# Minibinder design against a bacterial DUF559 domain-containing protein

Target sequence: MSTERPRALRKNPTEAERSLWKHLRLRQLEGEKLRRQQPLGRYVVDFVCLEKRLIVELDGGQHAEQVASDAERTAWLESQGFRVVRFWNHHVLNDIEAVKEAIRDALLRR

Starting minibinder: QPPRRTFRLTIDEDGTFYLVIVVDGKAEVLKISKRVFKRLLRFAETGRASPSAPPYNERRLEIPDEEAERILREGEQQ

Structure prediction before any mutation:
């Protein structure tokens, strides 16, 4: 039975999530504590720095119907006082240093 | 007190450009041309301070409603 679509998921960390986490864990980026798979309200966010109120989300593929739901999720998280940045999974896998620099910049901005 | 309406730019996996308008937590999605996308992008928060940063998948705009509407109307005239 292979109707188990790859997870789109629920909870499978993607390769991109695992790759990025290796660079965020242990306060490696600007000394900030990042957590992964953190519940916030009715959502579980990919990564968050609670102290800086910064959420980082990774997207694997997006069609028009997913654009609206992602925007509604982002809007809700922002209404709770967080900033949200989103990256494509392939960007993480193919240019991790640029993603890290973008996150670093977001963490240093207040 | 968030604004009554917020604007965000995004691109889907096929390279289609969108302006997303969120009102009361509900999104309306408008397909836009690359030209309109680039004009609206000038109003994006962040990213302008770091020329080496990758484009974010979704960007919130700081743009007055009237300006956004004007850019959309002009873009529809192609």
């Amino acid at each position: 039975m292979s109707t188990e679509r790859p997870r789109a998921l629920r909870k499978n960390p993607t390769e991109a999530e695992r790759s990025l986490w290796k660079h965020l864990r242990l306060r490696q980026l600007e000394g900030e504590k990042l957590r992964r798979q953190q519940p916030l309200g009715r959502y579980v966010v990919d990564f968050v720095c609670l102290e800086k109120r910064l959420i980082v989300e990774l997207d694997g593929g997006q069609h028009a119907e997913q654009v609206a739901s992602d925007a509604e999720r982002t809007a809700w998280l922002e209404s709770q006082g967080f900033r949200v940045v989103r990256f494509w999974n392939h960007h993480v896998l193919n240019d991790i240093e640029a993603v890290k620099e973008a996150i670093r910049d977001a963490l240093l901005r207040r | 007190q968030p604004p009554r309406r917020t604007f965000r730019l995004t691109i889907d996996e096929d390279g289609t450009f969108y302006l997303v308008i969120v009102v009361d937590g509900k999104a309306e999605v408008l397909k836009i041309s690359k030209r309109v996308f680039k004009r609206l992008l000038r109003f994006a928060e962040t990213g302008r301070a770091s020329p080496s940063a990758p484009p974010y998948n979704e960007r919130r705009l700081e743009i007055p409603d009237e300006e956004a509407e004007r850019i959309l109307r002009e873009g529809e005239q192609q």

Every structure and effect reported here rests on a model's prediction of the interface, not on measurement.

## The binder's loops and first two strands

Round 1 makes the loop mutation T46I, and the modelled interface is essentially unchanged. Threonine only grazes the target's R109, whereas isoleucine rests against the target's V85. Meanwhile binder N57 loses its hydrogen bond to target D59, which may offset the new hydrophobic contact. The starting design remains the current lead.

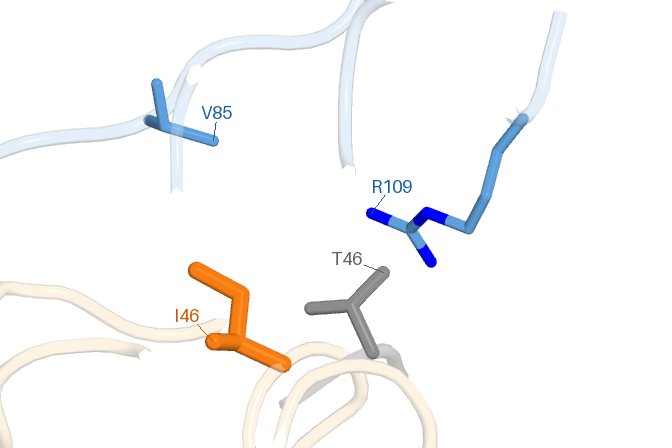
T46I beside target V85 and R109, with the old side chain in gray, the new one in orange and target residues in blue. Here and below, any dashes link polar atoms that lie close in one sampled model; the text counts only contacts that most of the models share.

Round 2 pairs E13W with V20Y, and the variant is far less likely to bind, by the model. In the current lead, loop residue E13 lies against target G61 and makes a backbone hydrogen bond with Q62, while V20, on strand 2, meets target A71. Aromatic rings may be too bulky here, but the variant cannot be placed reliably, so the cause stays open.

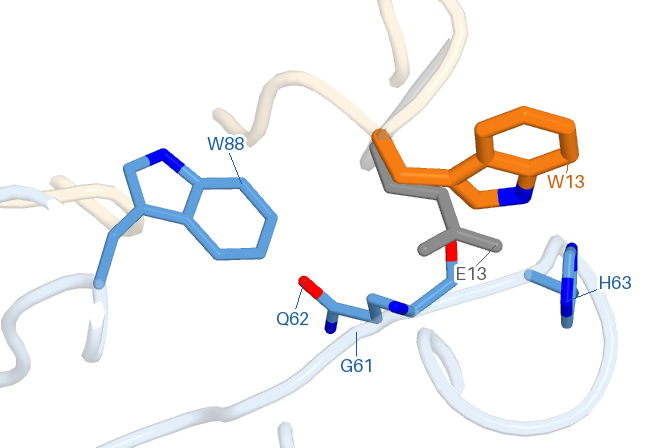
E13W laid onto the earlier design's pose, near target G61, Q62, H63 and W88.

In round 3, R8N and E13D together come out far behind in the prediction. Again no dependable complex emerges. The binder's R8, on strand 1, reaches across target T74 to a salt bridge with E78, and asparagine has neither that length nor that charge. The shorter acid at position 13 could also contribute.

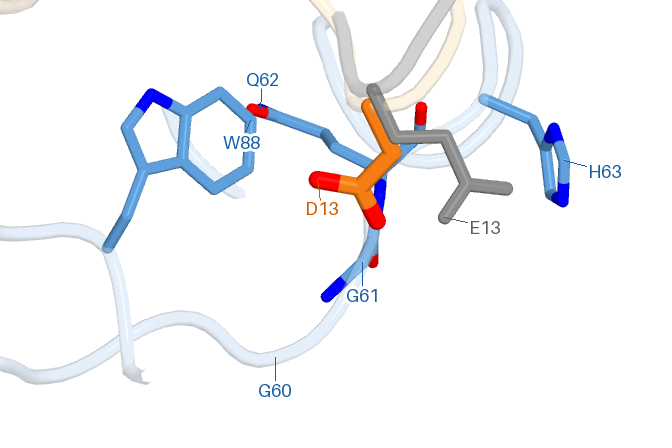
E13D laid onto the earlier design's pose, near target G60, G61, Q62, H63 and W88.

Round 4 tries P55Q, which leaves predicted binding about where it was. The loop proline sits against target H91, while glutamine only brushes R86, F87 and H91. The proline appears dispensable, but the mutation is not kept.

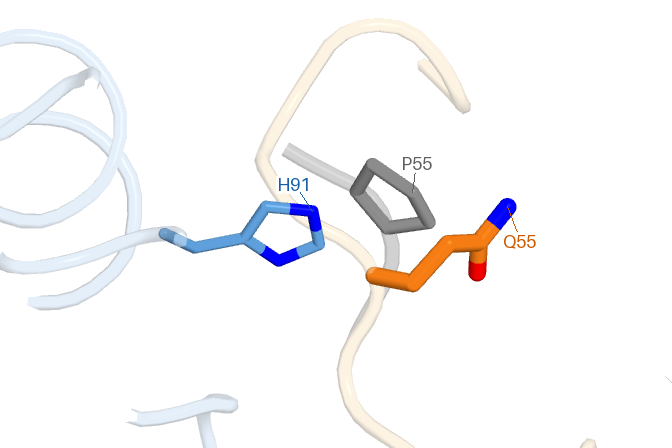
P55Q next to target H91.

## Around the target's D59, Q62 and W88

Round 5 combines I11W, G25N and N57M, with no appreciable change in the prediction. Binder positions 11 and 25 stay at the fringe of the interface. In the loop, methionine gives up the asparagine's hydrogen bonds to target D59 and Q62 but lies against both, retaining the contacts with R86, F87 and W88 and the backbone bond to R86. Binder Y56 gains a hydrogen bond to the backbone of target A102. Gains and losses may cancel, and the current lead stands.

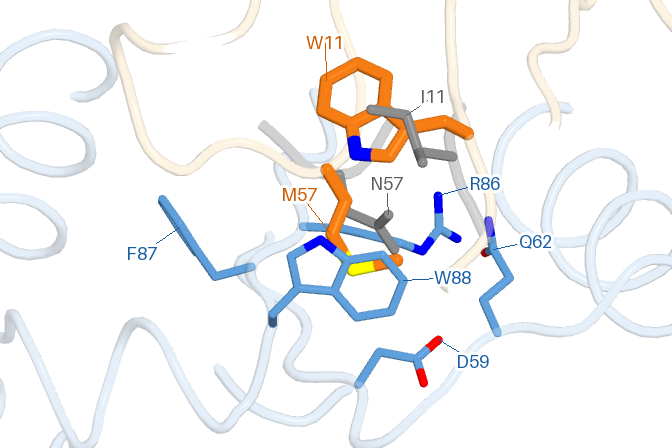
N57M and I11W with target D59, Q62, R86, F87 and W88.

With R8L, Y18K and E58R in round 6, the modelled interface deteriorates sharply. No trustworthy pose is found, so only the old contacts offer clues. The mutations remove the binder's salt bridges from R8 to target E78 and from E58 to target R86, and replace a ring lying on target A64 and V67 with a charged side chain. An arginine at 58 might also repel R86.

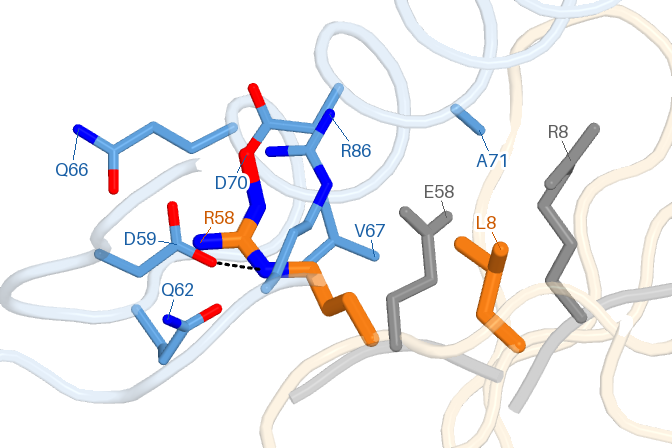
E58R and R8L with target D59, Q62, Q66, V67, D70, A71 and R86.

Round 7 introduces E13Q and N57S, which are predicted to strengthen binding. Glutamine keeps the backbone bond to target Q62, contacts G61 through H63, and adds a hydrogen bond to H63. Serine gives up the asparagine's hydrogen bonds to target D59 and Q62, yet fits against D59, R86, F87 and W88 and preserves the backbone bond to R86. Binder I11 also gains a backbone hydrogen bond to target Q62. This round cannot apportion the credit, and both mutations enter the current lead.

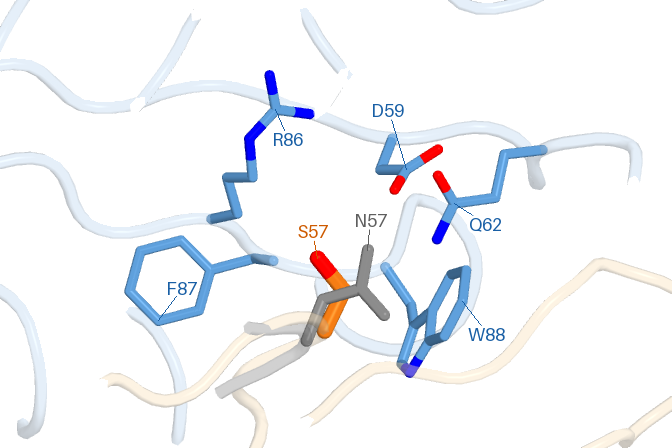
N57S among target D59, Q62, R86, F87 and W88.

Round 8, with V29L and S50H, comes out behind in the prediction. On strand 3, leucine adds target A64 to the valine's contacts with V67 and A68. Histidine just reaches target D105, from a loop position that had no stable contact. However, binder I11 and D12 lose their hold on target Q62, and Y18 leaves target V67 as T10 meets it. The larger leucine may shift the sheet, though the two mutations are not separated.

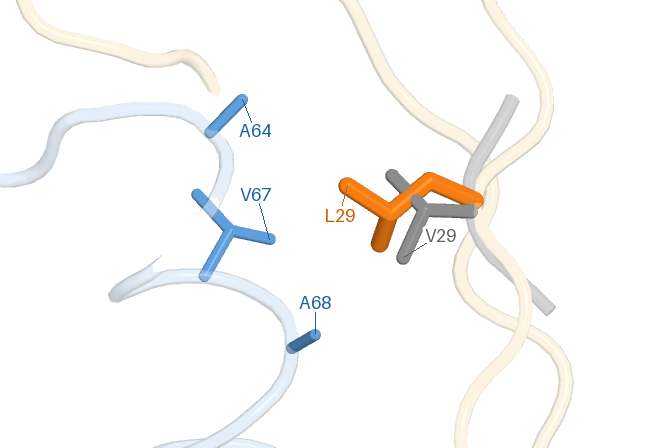
V29L facing target A64, V67 and A68.

In round 9, S57M alone makes the design less likely to bind, by the model. Methionine retains the serine's contacts and adds target Q62, while binder P54 and P55 gain contacts with target A102 and A98. The contacts therefore do not explain the decline. A small polar side chain may simply fit this site better, and serine stays.

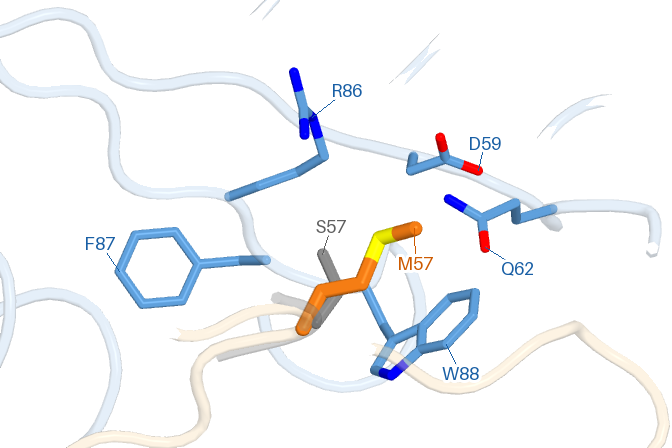
S57M among target D59, Q62, R86, F87 and W88.

## The target's V67–E78 helix and the neighboring surface

Round 10 tests R8Y, and the modelled interface improves. The arginine's salt bridge to target E78 gives way to hydrogen bonds with E78 and the backbone of A75, and the ring lies across T74 and A75. Binder V22 now also meets target A71 and A75, although S57 loses some contact with target R86. Tyrosine probably suits this helix because it covers small side chains while still offering a polar tip. Y8 joins the current lead.

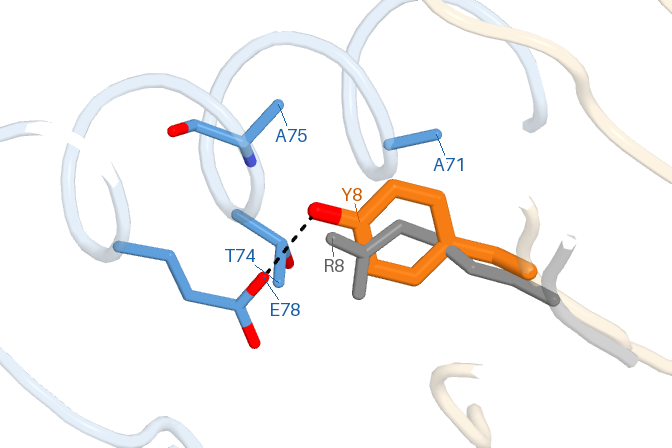
R8Y against target A71, T74, A75 and E78.

Round 11 brings together D12S, P55Q and E58M, and the result is more likely to bind, by the model. Serine loosens position 12's contact with target Q62. Glutamine keeps the proline's contacts with target F87 and H91 and adds a backbone hydrogen bond to W88, plausibly through the amide hydrogen that proline lacks. On strand 4, methionine trades a hydrogen bond to target T74 and the salt bridge to R86 for packing against D70, A71 and R86.

Elsewhere, binder Y56 gains a backbone bond to target W88 and R48 reaches target D105, while Q13 lies less closely against target G61 through H63. P55Q was neutral on the starting design, so the gain may depend on its companions or on the changed background. All three mutations are carried forward.

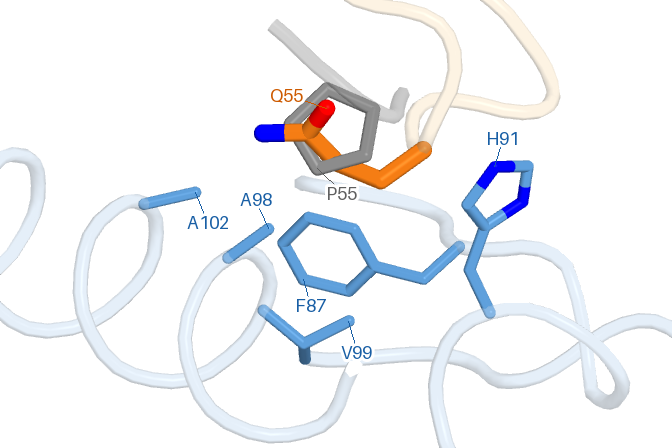
P55Q with target F87, H91, A98, V99 and A102.

Round 12 applies Y8M and T10I, and is predicted to weaken binding severely. The variant has no credible placement on the target. Both strand 1 mutations remove a hydroxyl: Y8 hydrogen-bonds to target E78 and the A75 backbone, and T10 to target Q62. Purely hydrophobic replacements cannot make these bonds, though either mutation could be responsible.

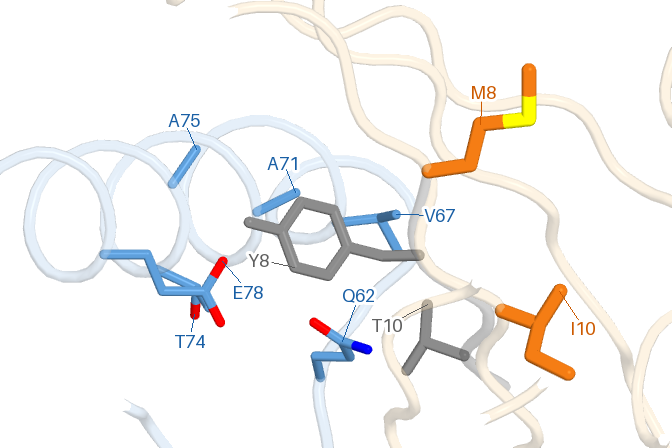
Y8M and T10I laid onto the earlier design's pose, near target Q62, V67, A71, T74, A75 and E78.

In round 13, A27R falls far behind in the prediction. The strand 3 alanine sits against target A68 and E72, with a backbone hydrogen bond to E72. Arginine keeps the packing and replaces that bond with a salt bridge, while binder V29 loses target V67 and Y8 and Y18 pick up target A71 and A64. These shifts hardly account for so large a drop. A long side chain may disturb how the sheet seats on the helix.

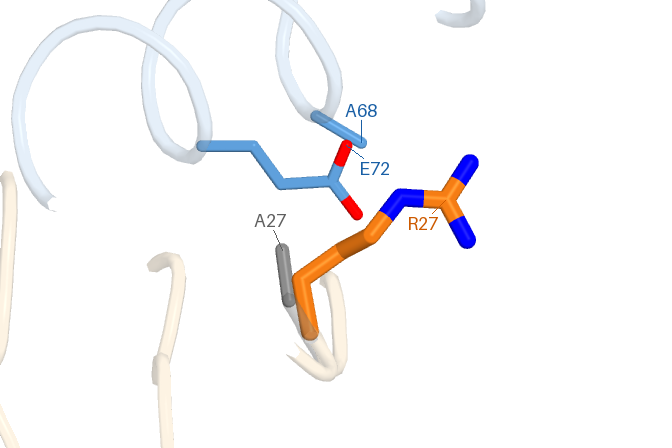
A27R beside target A68 and E72.

## The binder's loop from T46 to S57

Round 14 makes T46S, and the prediction holds about level. Threonine only skims target D105 and R109, and serine makes no lasting contact. Together with round 1, this suggests that position 46 contributes little. Threonine is retained.

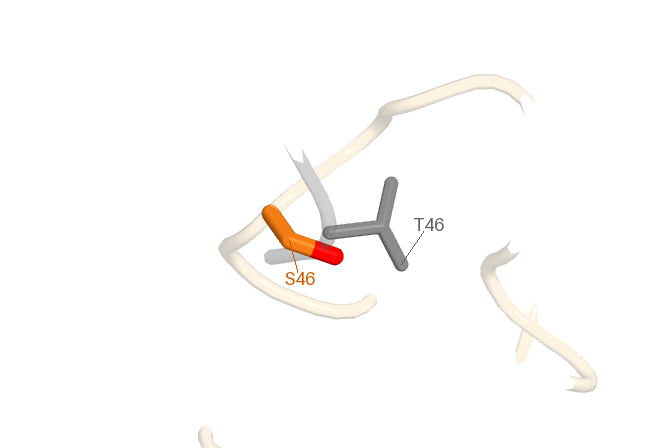
T46S, with no target residue close enough to be drawn.

Round 15 restores asparagine with S57N, and the modelled interface deteriorates. In the current lead, serine hydrogen-bonds to target D59 and the R86 backbone while nestling against D59, R86, F87 and W88. Asparagine keeps only the D59 bond and the W88 contact. Binder Q55 also loses target F87 and its backbone bond to W88, and R48 leaves target D105. As in round 9, serine is favored over a larger residue, perhaps because it lets the loop sit close.

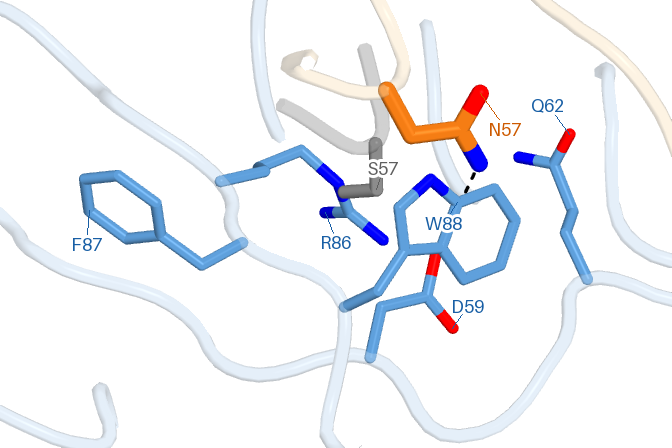
S57N among target D59, Q62, R86, F87 and W88.

Round 16 combines Y18F with Y56R, leaving the design much less likely to bind, by the model. Phenylalanine still covers target V67 and adds A64. Arginine keeps only target V85, losing the tyrosine's contacts with F87 and A102 and its backbone bond to W88. Binder Q55 loses its bond to W88 too. A charge on this hydrophobic patch is the likelier cause, but Y18F is not tested alone.

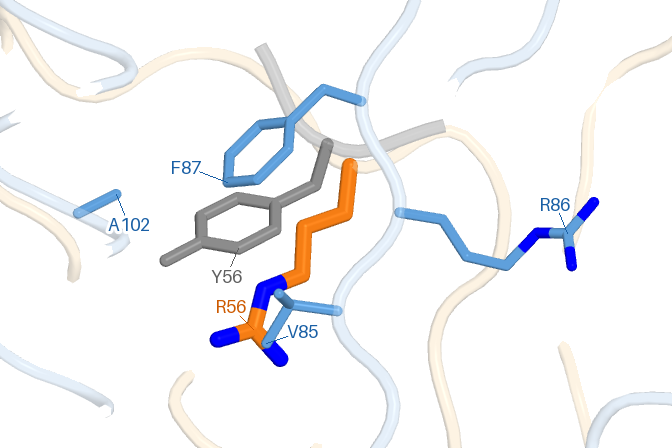
Y56R near target V85, R86, F87 and A102.

In round 17, V29W and Q55M are predicted to weaken binding. Valine fits against target V67 and A68, whereas tryptophan scarcely reaches A68. Methionine keeps the glutamine's contacts and extends to target A98 and V99, but binder Y56 loses target V85 and S57 loses target F87. Either mutation may be at fault, although enlarging position 29 also accompanied a decline in round 8.

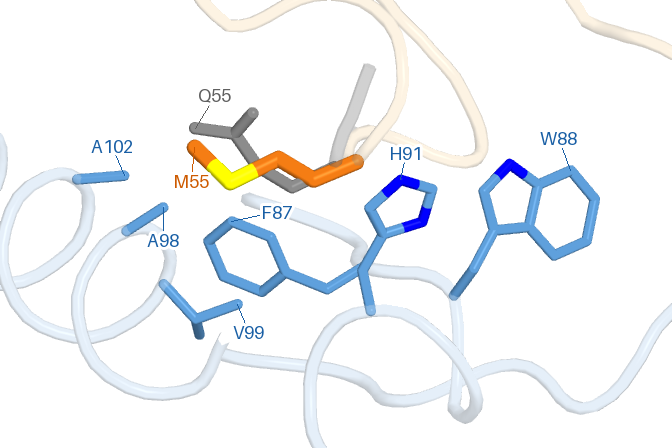
Q55M with target F87, W88, H91, A98, V99 and A102.

Round 18 pairs Y56E with S57G, and comes out far behind in the prediction. Glutamate hydrogen-bonds to target W88, H91 and the R86 backbone, but abandons V85, F87 and A102. Glycine loses the serine's hydrogen bonds and has only a faint contact with target W88. Binder Q55 slips from target H91 and W88, and M58 from target R86. The new polar bonds apparently cannot make up for the loop's lost fit.

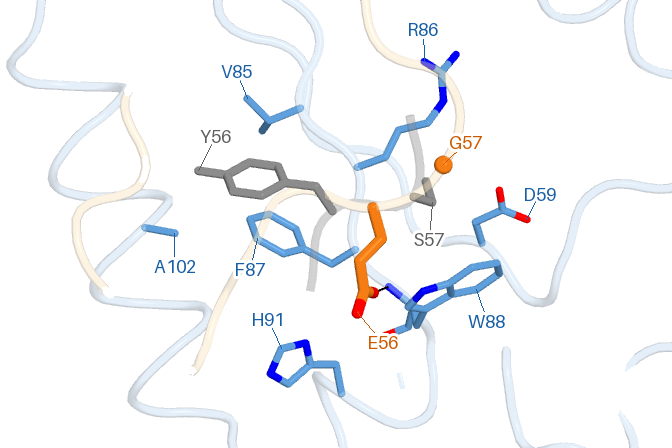
Y56E and S57G with target D59, V85, R86, F87, W88, H91 and A102.

## The resulting design

The best design is the one from round 11, carrying R8Y, D12S, E13Q, P55Q, N57S and E58M. Its interface is confidently modelled, and it is far more likely to bind than the starting design, by the model.

Final minibinder: QPPRRTFYLTISQDGTFYLVIVVDGKAEVLKISKRVFKRLLRFAETGRASPSAPQYSMRRLEIPDEEAERILREGEQQ

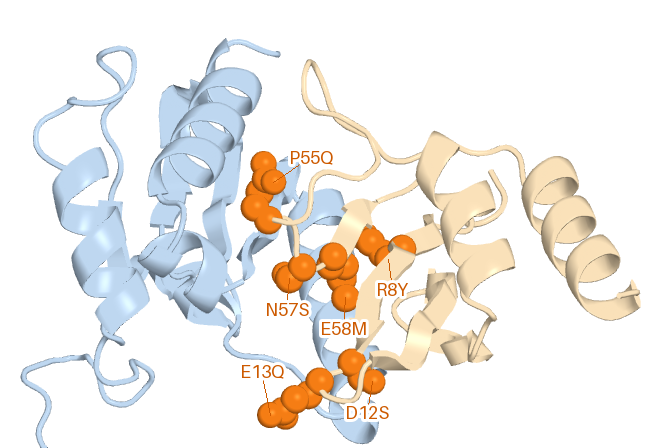
The whole final complex, with the target in pale blue, the binder in pale orange and the side chains that differ from the start as orange spheres.

## What this target wants from a binder

Along the target's V67–E78 helix, the predictions favor a closely seated sheet. Tyrosine at binder position 8 provides both a ring and hydrogen bonds, and outperforms arginine in a direct comparison. Compact V20, V22, A27 and V29, together with Y18, cover target V67, A68, A71 and A75. Binder T10 and Q13 supply hydrogen bonds to target Q62 and H63, and R60 pairs with target E78.

At the target's V85–W88 strand, the predictions favor a loop that makes backbone hydrogen bonds, with an aromatic residue at binder position 56 over target V85, F87 and A102, and a small polar serine at 57. Q55 and M58 fit alongside, though their benefit appears only in combination. Binder R48 adds a salt bridge to target D105, while position 46 tolerates both replacements tried.

The clearest things to avoid, by the model, are arginine at binder position 27 and methionine or asparagine in place of S57. Combined mutations also argue, less directly, against a charge at 56, added bulk at 20 or 29, and removing hydrogen-bonding groups from 8 and 10. An extra contact or salt bridge does not by itself improve predicted binding, so each should be weighed against what its neighbors lose.